Biochemist: How does a binder grip a patch of strands and loops crowded with carboxylates and offering little hydrophobic surface? That is the problem at this site on N-acetylglutamate synthase.

The target sequence is: MSIYDGKTFRSASNTANGEVGSETLFHYHQDGNIVWAEYSGGSIVRGTLIAVVTGEDNSLDMRYHHVNVEGELMTGRCKSRPEVLEDGRLRMHETWKWTSGDESEGESIIEQVKKEE

The starting 92-residue minibinder is: DNNLNPSENREELRAILAILRQAMQAVREGDRERVIELLEQLAERAGRYEANRKLGQVFKRIAKAVARGTATPEQVMKSLEFTEAAIERRLQ

Co-folded model of the target and the binder:
Amino acid sequence: MSIYDGKTFRSASNTANGEVGSETLFHYHQDGNIVWAEYSGGSIVRGTLIAVVTGEDNSLDMRYHHVNVEGELMTGRCKSRPEVLEDGRLRMHETWKWTSGDESEGESIIEQVKKEE
Amino acid sequence: DNNLNPSENREELRAILAILRQAMQAVREGDRERVIELLEQLAERAGRYEANRKLGQVFKRIAKAVARGTATPEQVMKSLEFTEAAIERRLQ
Repeated sequence: MSIYDGKTFRSASNTANGEVGSETLFHYHQDGNIVWAEYSGGSIVRGTLIAVVTGEDNSLDMRYHHVNVEGELMTGRCKSRPEVLEDGRLRMHETWKWTSGDESEGESIIEQVKKEE
Repeated sequence: DNNLNPSENREELRAILAILRQAMQAVREGDRERVIELLEQLAERAGRYEANRKLGQVFKRIAKAVARGTATPEQVMKSLEFTEAAIERRLQ
């Protein structure tokens, strides 16, 4: 029932005003309807997110924050919707908004990495 | 000084929007140096007035991504489209 627990995701795309990139890895955890993750890599020194599962499709309503390589503390919100790929991996379609800094919006895709990476 | 009345701000936003659309065209043409030039111009122009300071920060962030090579043209265009929509909402 915990479709996110123990899964690692990598960024596949992001709008140019985002900081998550192809070097960023997310390590997801889940307990019931509560999802959280740690992420780092690329422009991100250390990040965390927490989310709740919203609805039957396992969509996530998410808050995140991280310190970037320039030492800035960035915060935001995100809505994330899963797509199950033909091989069973998850692809997450995300719309996000910074709640710090310039408060701009964007979108991104992260995809589950294969078991070995 | 760094404040605009509503009429002046609408005028300023329309000027910014015109330059933004030139940047979008430069992205379509693959003219990376012109994209950076126009985004830096947008950042400086928006940053002149408090009402548009955050908009200037957005342009600066996108310019950085282009200069560092960390964003594809498609990622840049999407960011510019979000920014265009935000400006258009302020002009309504």

Structural biologist: It meets the target with helices 3 and 4 and the loop between them. Every structure and change in binding here is computed, not measured.

Biochemist: Binder Lys54, on helix 3, lies against target Asp102 and forms a salt bridge with Glu103. K54R: keep or toss?

Structural biologist: Toss; predicted binding worsens. No reliable pose emerges to explain why, but positive charge alone seems insufficient here.

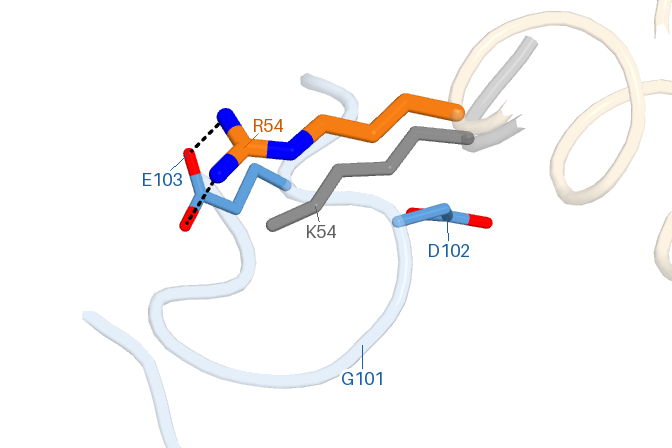
K54R beside target Gly101, Asp102 and Glu103, with the old side chain gray, the new one orange and target residues blue. Here and below, any dashes link polar atoms that lie close in one sampled model; the text follows the consensus of the predictions, so the two can differ.

Biochemist: On helix 3, Arg61 touches target Asn17 and pairs with Glu19 and Asp102, while binder Ala65 touches target Ala16. How does R61L/A65W alter recognition?

Structural biologist: Predicted recognition worsens greatly, and the binder's placement is uncertain. Lost salt bridges or crowding by tryptophan could be responsible.

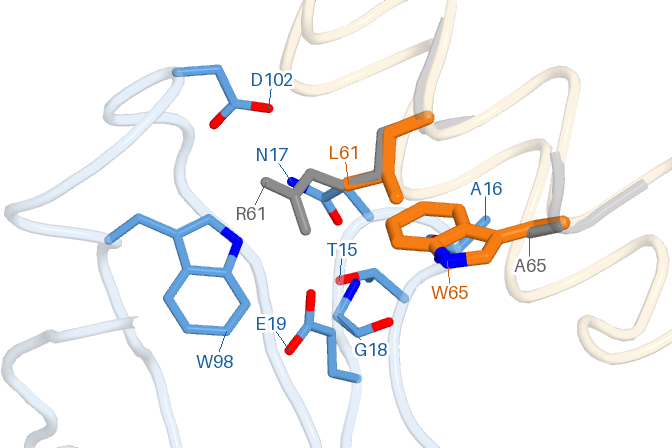
R61L/A65W laid onto the earlier pose, near target Ala16, Asn17, Glu19 and Asp102.

Biochemist: Binder Arg68, on helix 3, pairs with target Glu70, and Ala71 in the binder's loop touches target Ala16. Is R68Y/A71M a gain-of-affinity change?

Structural biologist: No, predicted affinity falls sharply. Without a dependable pose, I can only suspect the lost charge or the added bulk.

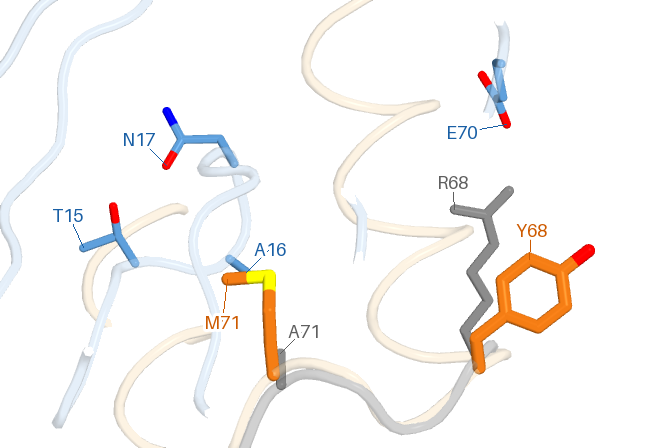
R68Y/A71M laid onto the earlier pose, near target Ala16 and Glu70.

Biochemist: K54L/A71L replaces the lysine paired with target Glu103 and the alanine against target Ala16. How well does this bind?

Structural biologist: Much less well than before, by prediction, with no clear binding arrangement. Leucine cannot form the salt bridge and may overcrowd the loop, so either substitution could be responsible.

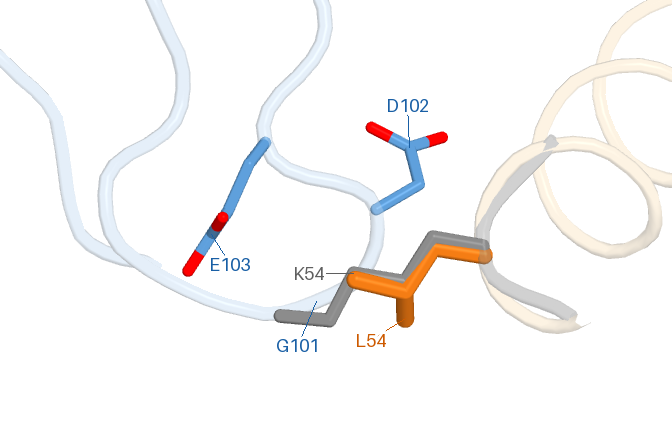
K54L laid onto the earlier pose, beside target Gly101, Asp102 and Glu103.

Biochemist: Val58, on helix 3, rests against target Asp102 and Ser104. Taking it with that same loop alanine, how does V58L/A71S compare with the start?

Structural biologist: It probably outperforms it, and becomes the working design. Binder Ser71 still touches target Ala16, while Leu58 keeps valine's contacts and reaches target Asn17. The longer side chain may fill the space better, though neither substitution is tested alone.

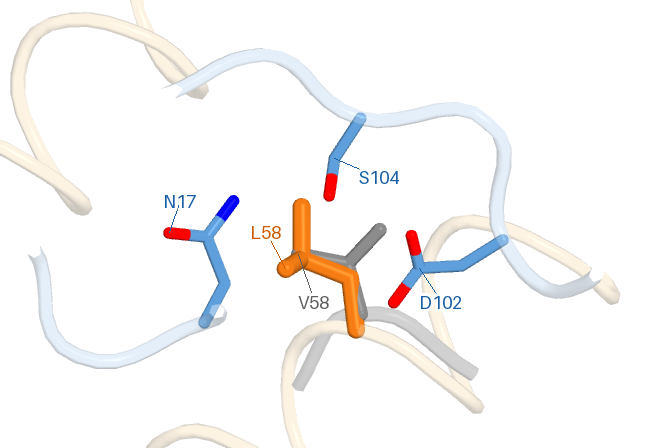
V58L among target Asn17, Asp102 and Ser104.

Biochemist: Ala86, on helix 4, has no steady contact with the target. With A86R, is binding tightened or loosened?

Structural biologist: Greatly tightened, the prediction says, so it joins the working design. Arg86 hydrogen-bonds to the backbone of target Asp102, and binder Lys78 gains a salt bridge with target Glu107. Arginine apparently spans a gap that alanine cannot.

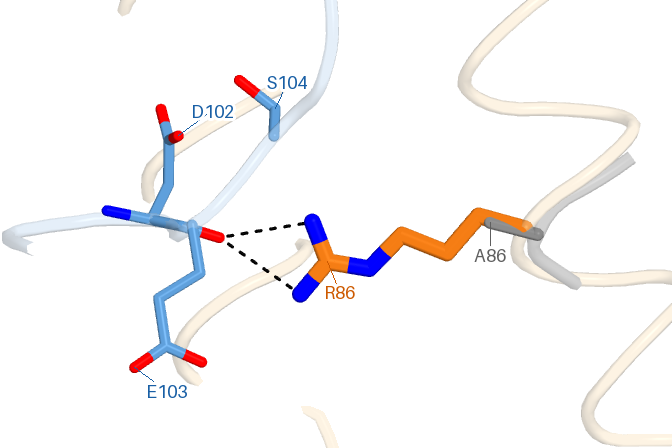
A86R beside target Asp102, Glu103 and Ser104.

Biochemist: Further along helix 4, Arg89 forms a salt bridge with target Glu105. R89M: keep or toss?

Structural biologist: Toss; computed binding worsens. Methionine finds no lasting contact, which suggests that a long side chain needs the charge to be useful here.

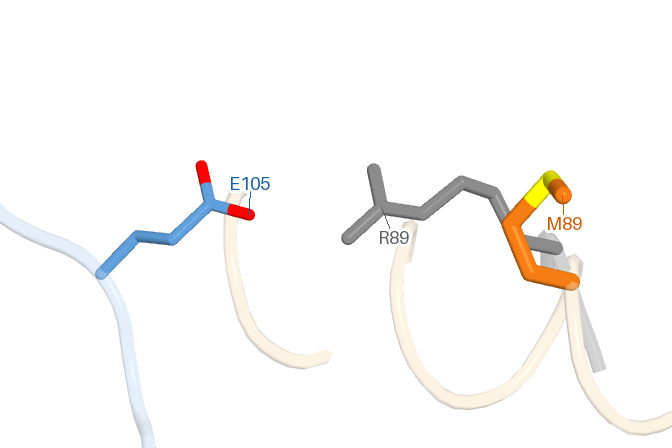
R89M near target Glu105.

Biochemist: Binder Arg86 holds the backbone of target Asp102. How does R86N alter recognition?

Structural biologist: Modelled recognition becomes much worse. Asparagine loses that hydrogen bond and only grazes target Glu105. Its amide can donate hydrogen bonds, but is probably too short to reach.

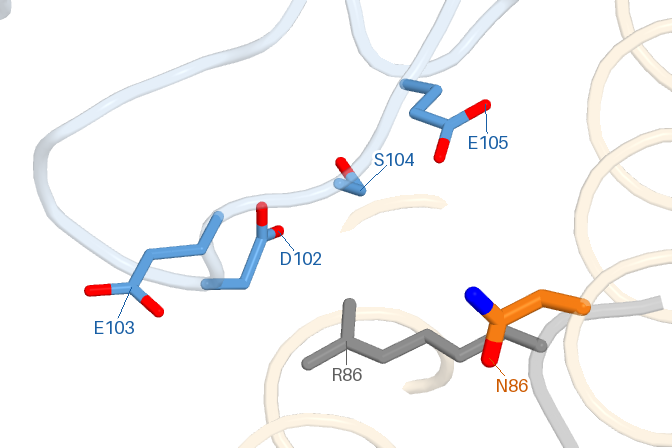
R86N near target Asp102, Glu103, Ser104 and Glu105.

Biochemist: Back to binder Arg61, which touches target Asn17 and pairs with Glu19 and Asp102. Is R61N a gain-of-affinity substitution?

Structural biologist: No, it reduces predicted affinity. Asn61 hydrogen-bonds to target Asp102, but the salt bridges disappear and binder Leu58 loses touch with target Asn17. A neutral amide seems a poor replacement for a cation between carboxylates.

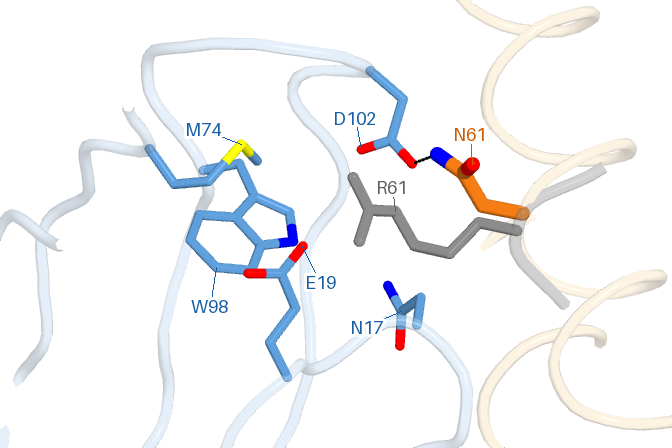
R61N near target Asn17, Glu19 and Asp102.

Biochemist: R61E/K64R changes that same bridging arginine and Lys64, a helix 3 residue with no steady target contact. How well does this bind?

Structural biologist: Much less well, as modelled, and no trustworthy pose results. Glutamate may be repelled by target Glu19 and Asp102, though its effect cannot be separated from that of K64R.

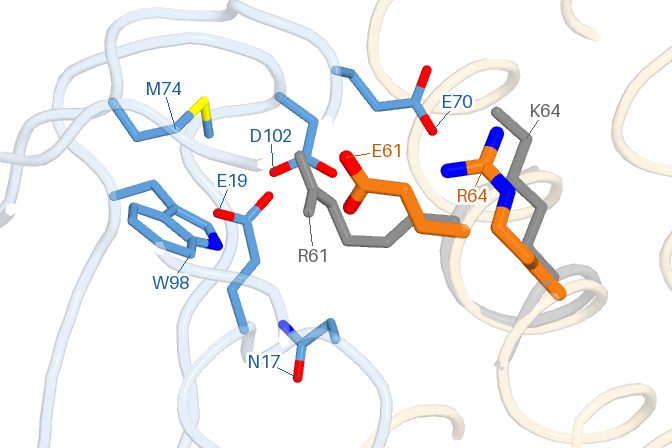
R61E/K64R near target Asn17, Glu19, Glu70 and Asp102.

Biochemist: R86K retains the charge of the arginine bonded to target Asp102's backbone. How does it compare with the working design?

Structural biologist: It probably underperforms by a wide margin. Lysine loses the backbone bond and merely brushes target Glu103. Considering alanine and asparagine too, I infer that this position needs arginine's reach and guanidinium geometry.

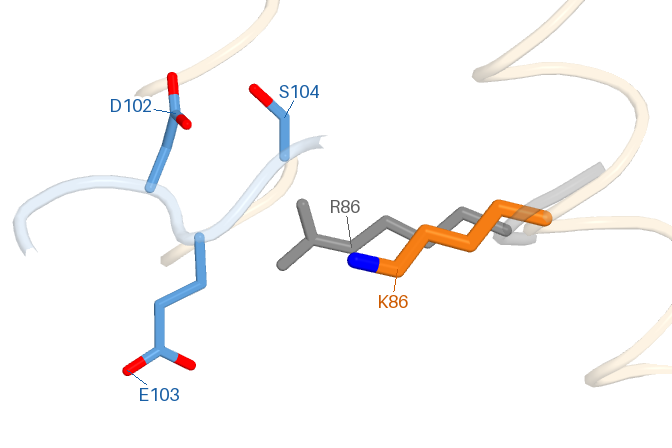
R86K beside target Asp102, Glu103 and Ser104.

Biochemist: Gln75, on helix 4, lies against target Asn14 and Thr15, hydrogen-bonds to Asn14's backbone, and bonds backbone to backbone with Ala16. With Q75E, is binding tightened or loosened?

Structural biologist: Greatly tightened, by the look of the prediction, and it enters the working design. Glu75 keeps those hydrogen bonds and trades contact with target Thr15 for Ser13, while binder Ser79 loses its hydrogen bonds to target Ala16 and Asn17. These neutral neighbours may tolerate a carboxylate, but the contacts do not explain so large a gain.

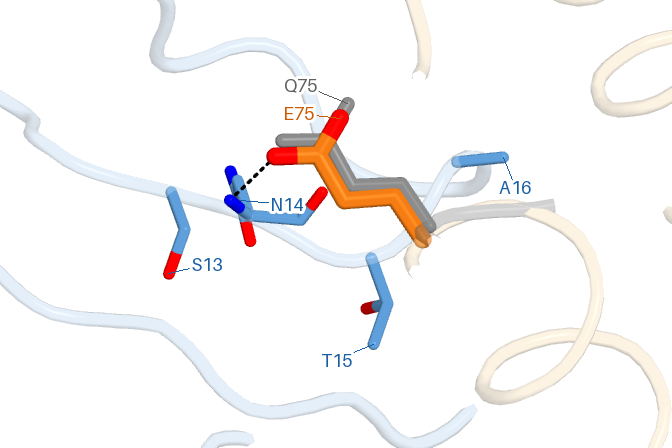
Q75E alongside target Ser13, Asn14, Thr15 and Ala16.

Biochemist: Binder Leu58 sits among the target's polar Asn17, Asp102 and Ser104. L58H: keep or toss?

Structural biologist: Toss; expected binding worsens greatly. Yet histidine keeps those contacts and adds hydrogen bonds to Asp102 and Ser104, and binder Ser79 regains a bond to target Asn17. The contacts leave the loss unexplained; perhaps stripping water from the imidazole costs more than its bonds repay.

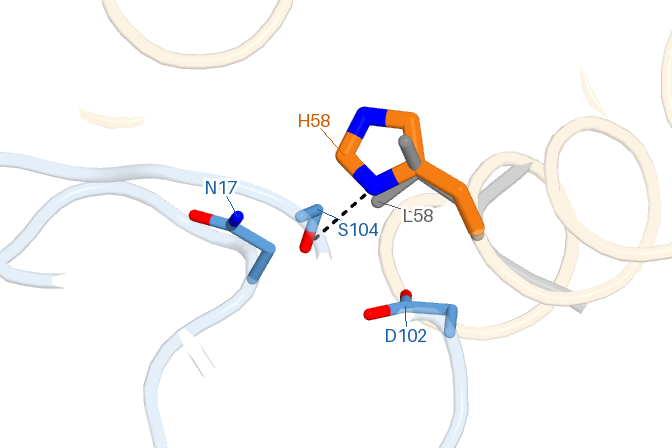
L58H among target Asn17, Asp102 and Ser104.

Biochemist: Binder Glu75 touches target Ser13 and holds the backbone at Asn14 and Ala16. How does E75Y alter recognition?

Structural biologist: Predicted recognition deteriorates sharply. Tyrosine lies along target Ser13 to Thr15 and hydrogen-bonds to Ser13, but loses those backbone bonds. Binder Ile62, Ser71 and Ser79 gain contacts nearby, while Lys54 loses its packing against target Glu103 and a bond to Gly101's backbone. The ring may shift how the binder sits.

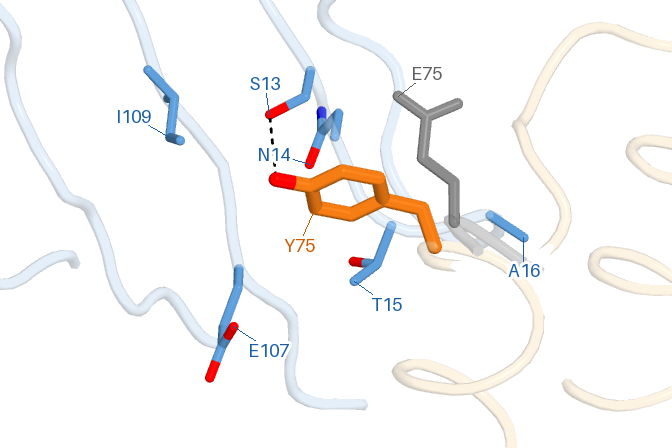
E75Y alongside target Ser13, Asn14, Thr15 and Ala16.

Biochemist: Phe82, on helix 4, covers target Thr15, Glu105, Gly106 and Glu107. Is F82R a gain-of-affinity substitution?

Structural biologist: No, computed affinity drops steeply. Arg82 pairs with target Glu105 and Glu107, and binder Arg68 with target Glu70. However, binder Arg86 loses its backbone bond and Arg89 its salt bridge. The flat ring probably suits the strand at glycine, whereas another arginine may compete with its neighbours.

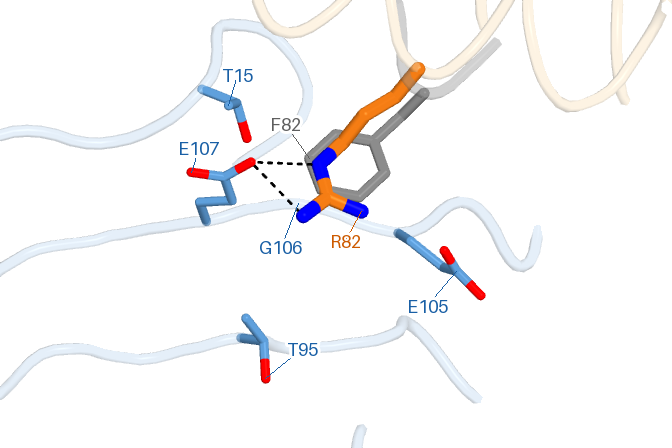
F82R over target Thr15, Glu105, Gly106 and Glu107.

Biochemist: Binder Ser71 touches target Ala16, and binder Arg86 bonds to target Asp102's backbone. How does S71A/R86F compare with the working design?

Structural biologist: It probably falls far short. Ala71 keeps the loop contact and binder Ser79 gains a hydrogen bond to target Asn17, but Phe86 has no steady partner. Losing arginine plausibly contributes, given the single substitutions there, though S71A's share is unknown.

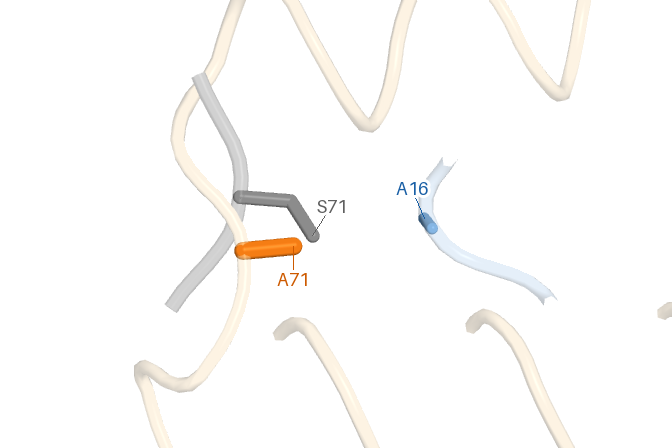
S71A beside target Ala16.

Biochemist: Which design comes out best overall?

Structural biologist: The one carrying V58L/A71S/Q75E/A86R, which has a confidently modelled interface and is predicted to bind far better than the start.

Its sequence is: DNNLNPSENREELRAILAILRQAMQAVREGDRERVIELLEQLAERAGRYEANRKLGQLFKRIAKAVARGTSTPEEVMKSLEFTEARIERRLQ

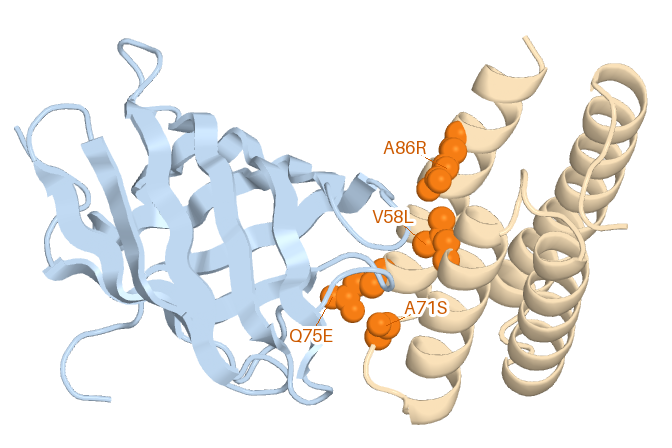
The whole final complex, with the target pale blue, the binder pale orange and side chains that differ from the start as orange spheres.

Biochemist: So what does this target want from a binder?

Structural biologist: The predictions favor cations facing its carboxylates: binder Lys54 at target Glu103, Arg61 at Glu19 and Asp102, Lys78 at Glu107, and Arg89 at Glu105. The largest predicted gains come from binder Arg86 and Glu75, both hydrogen-bonded to the target's backbone. For packing, they favor nonpolar Leu58 and Phe82 on the binder and, less certainly, small residues at 65 and 71 beside target Ala16.

They disfavor swapping lysine and arginine at binder positions 54 and 86, removing the charge at 61 or 89, and placing tyrosine at 75. Even on this polar surface, they also disfavor trading the leucine or phenylalanine for extra hydrogen bonds or salt bridges.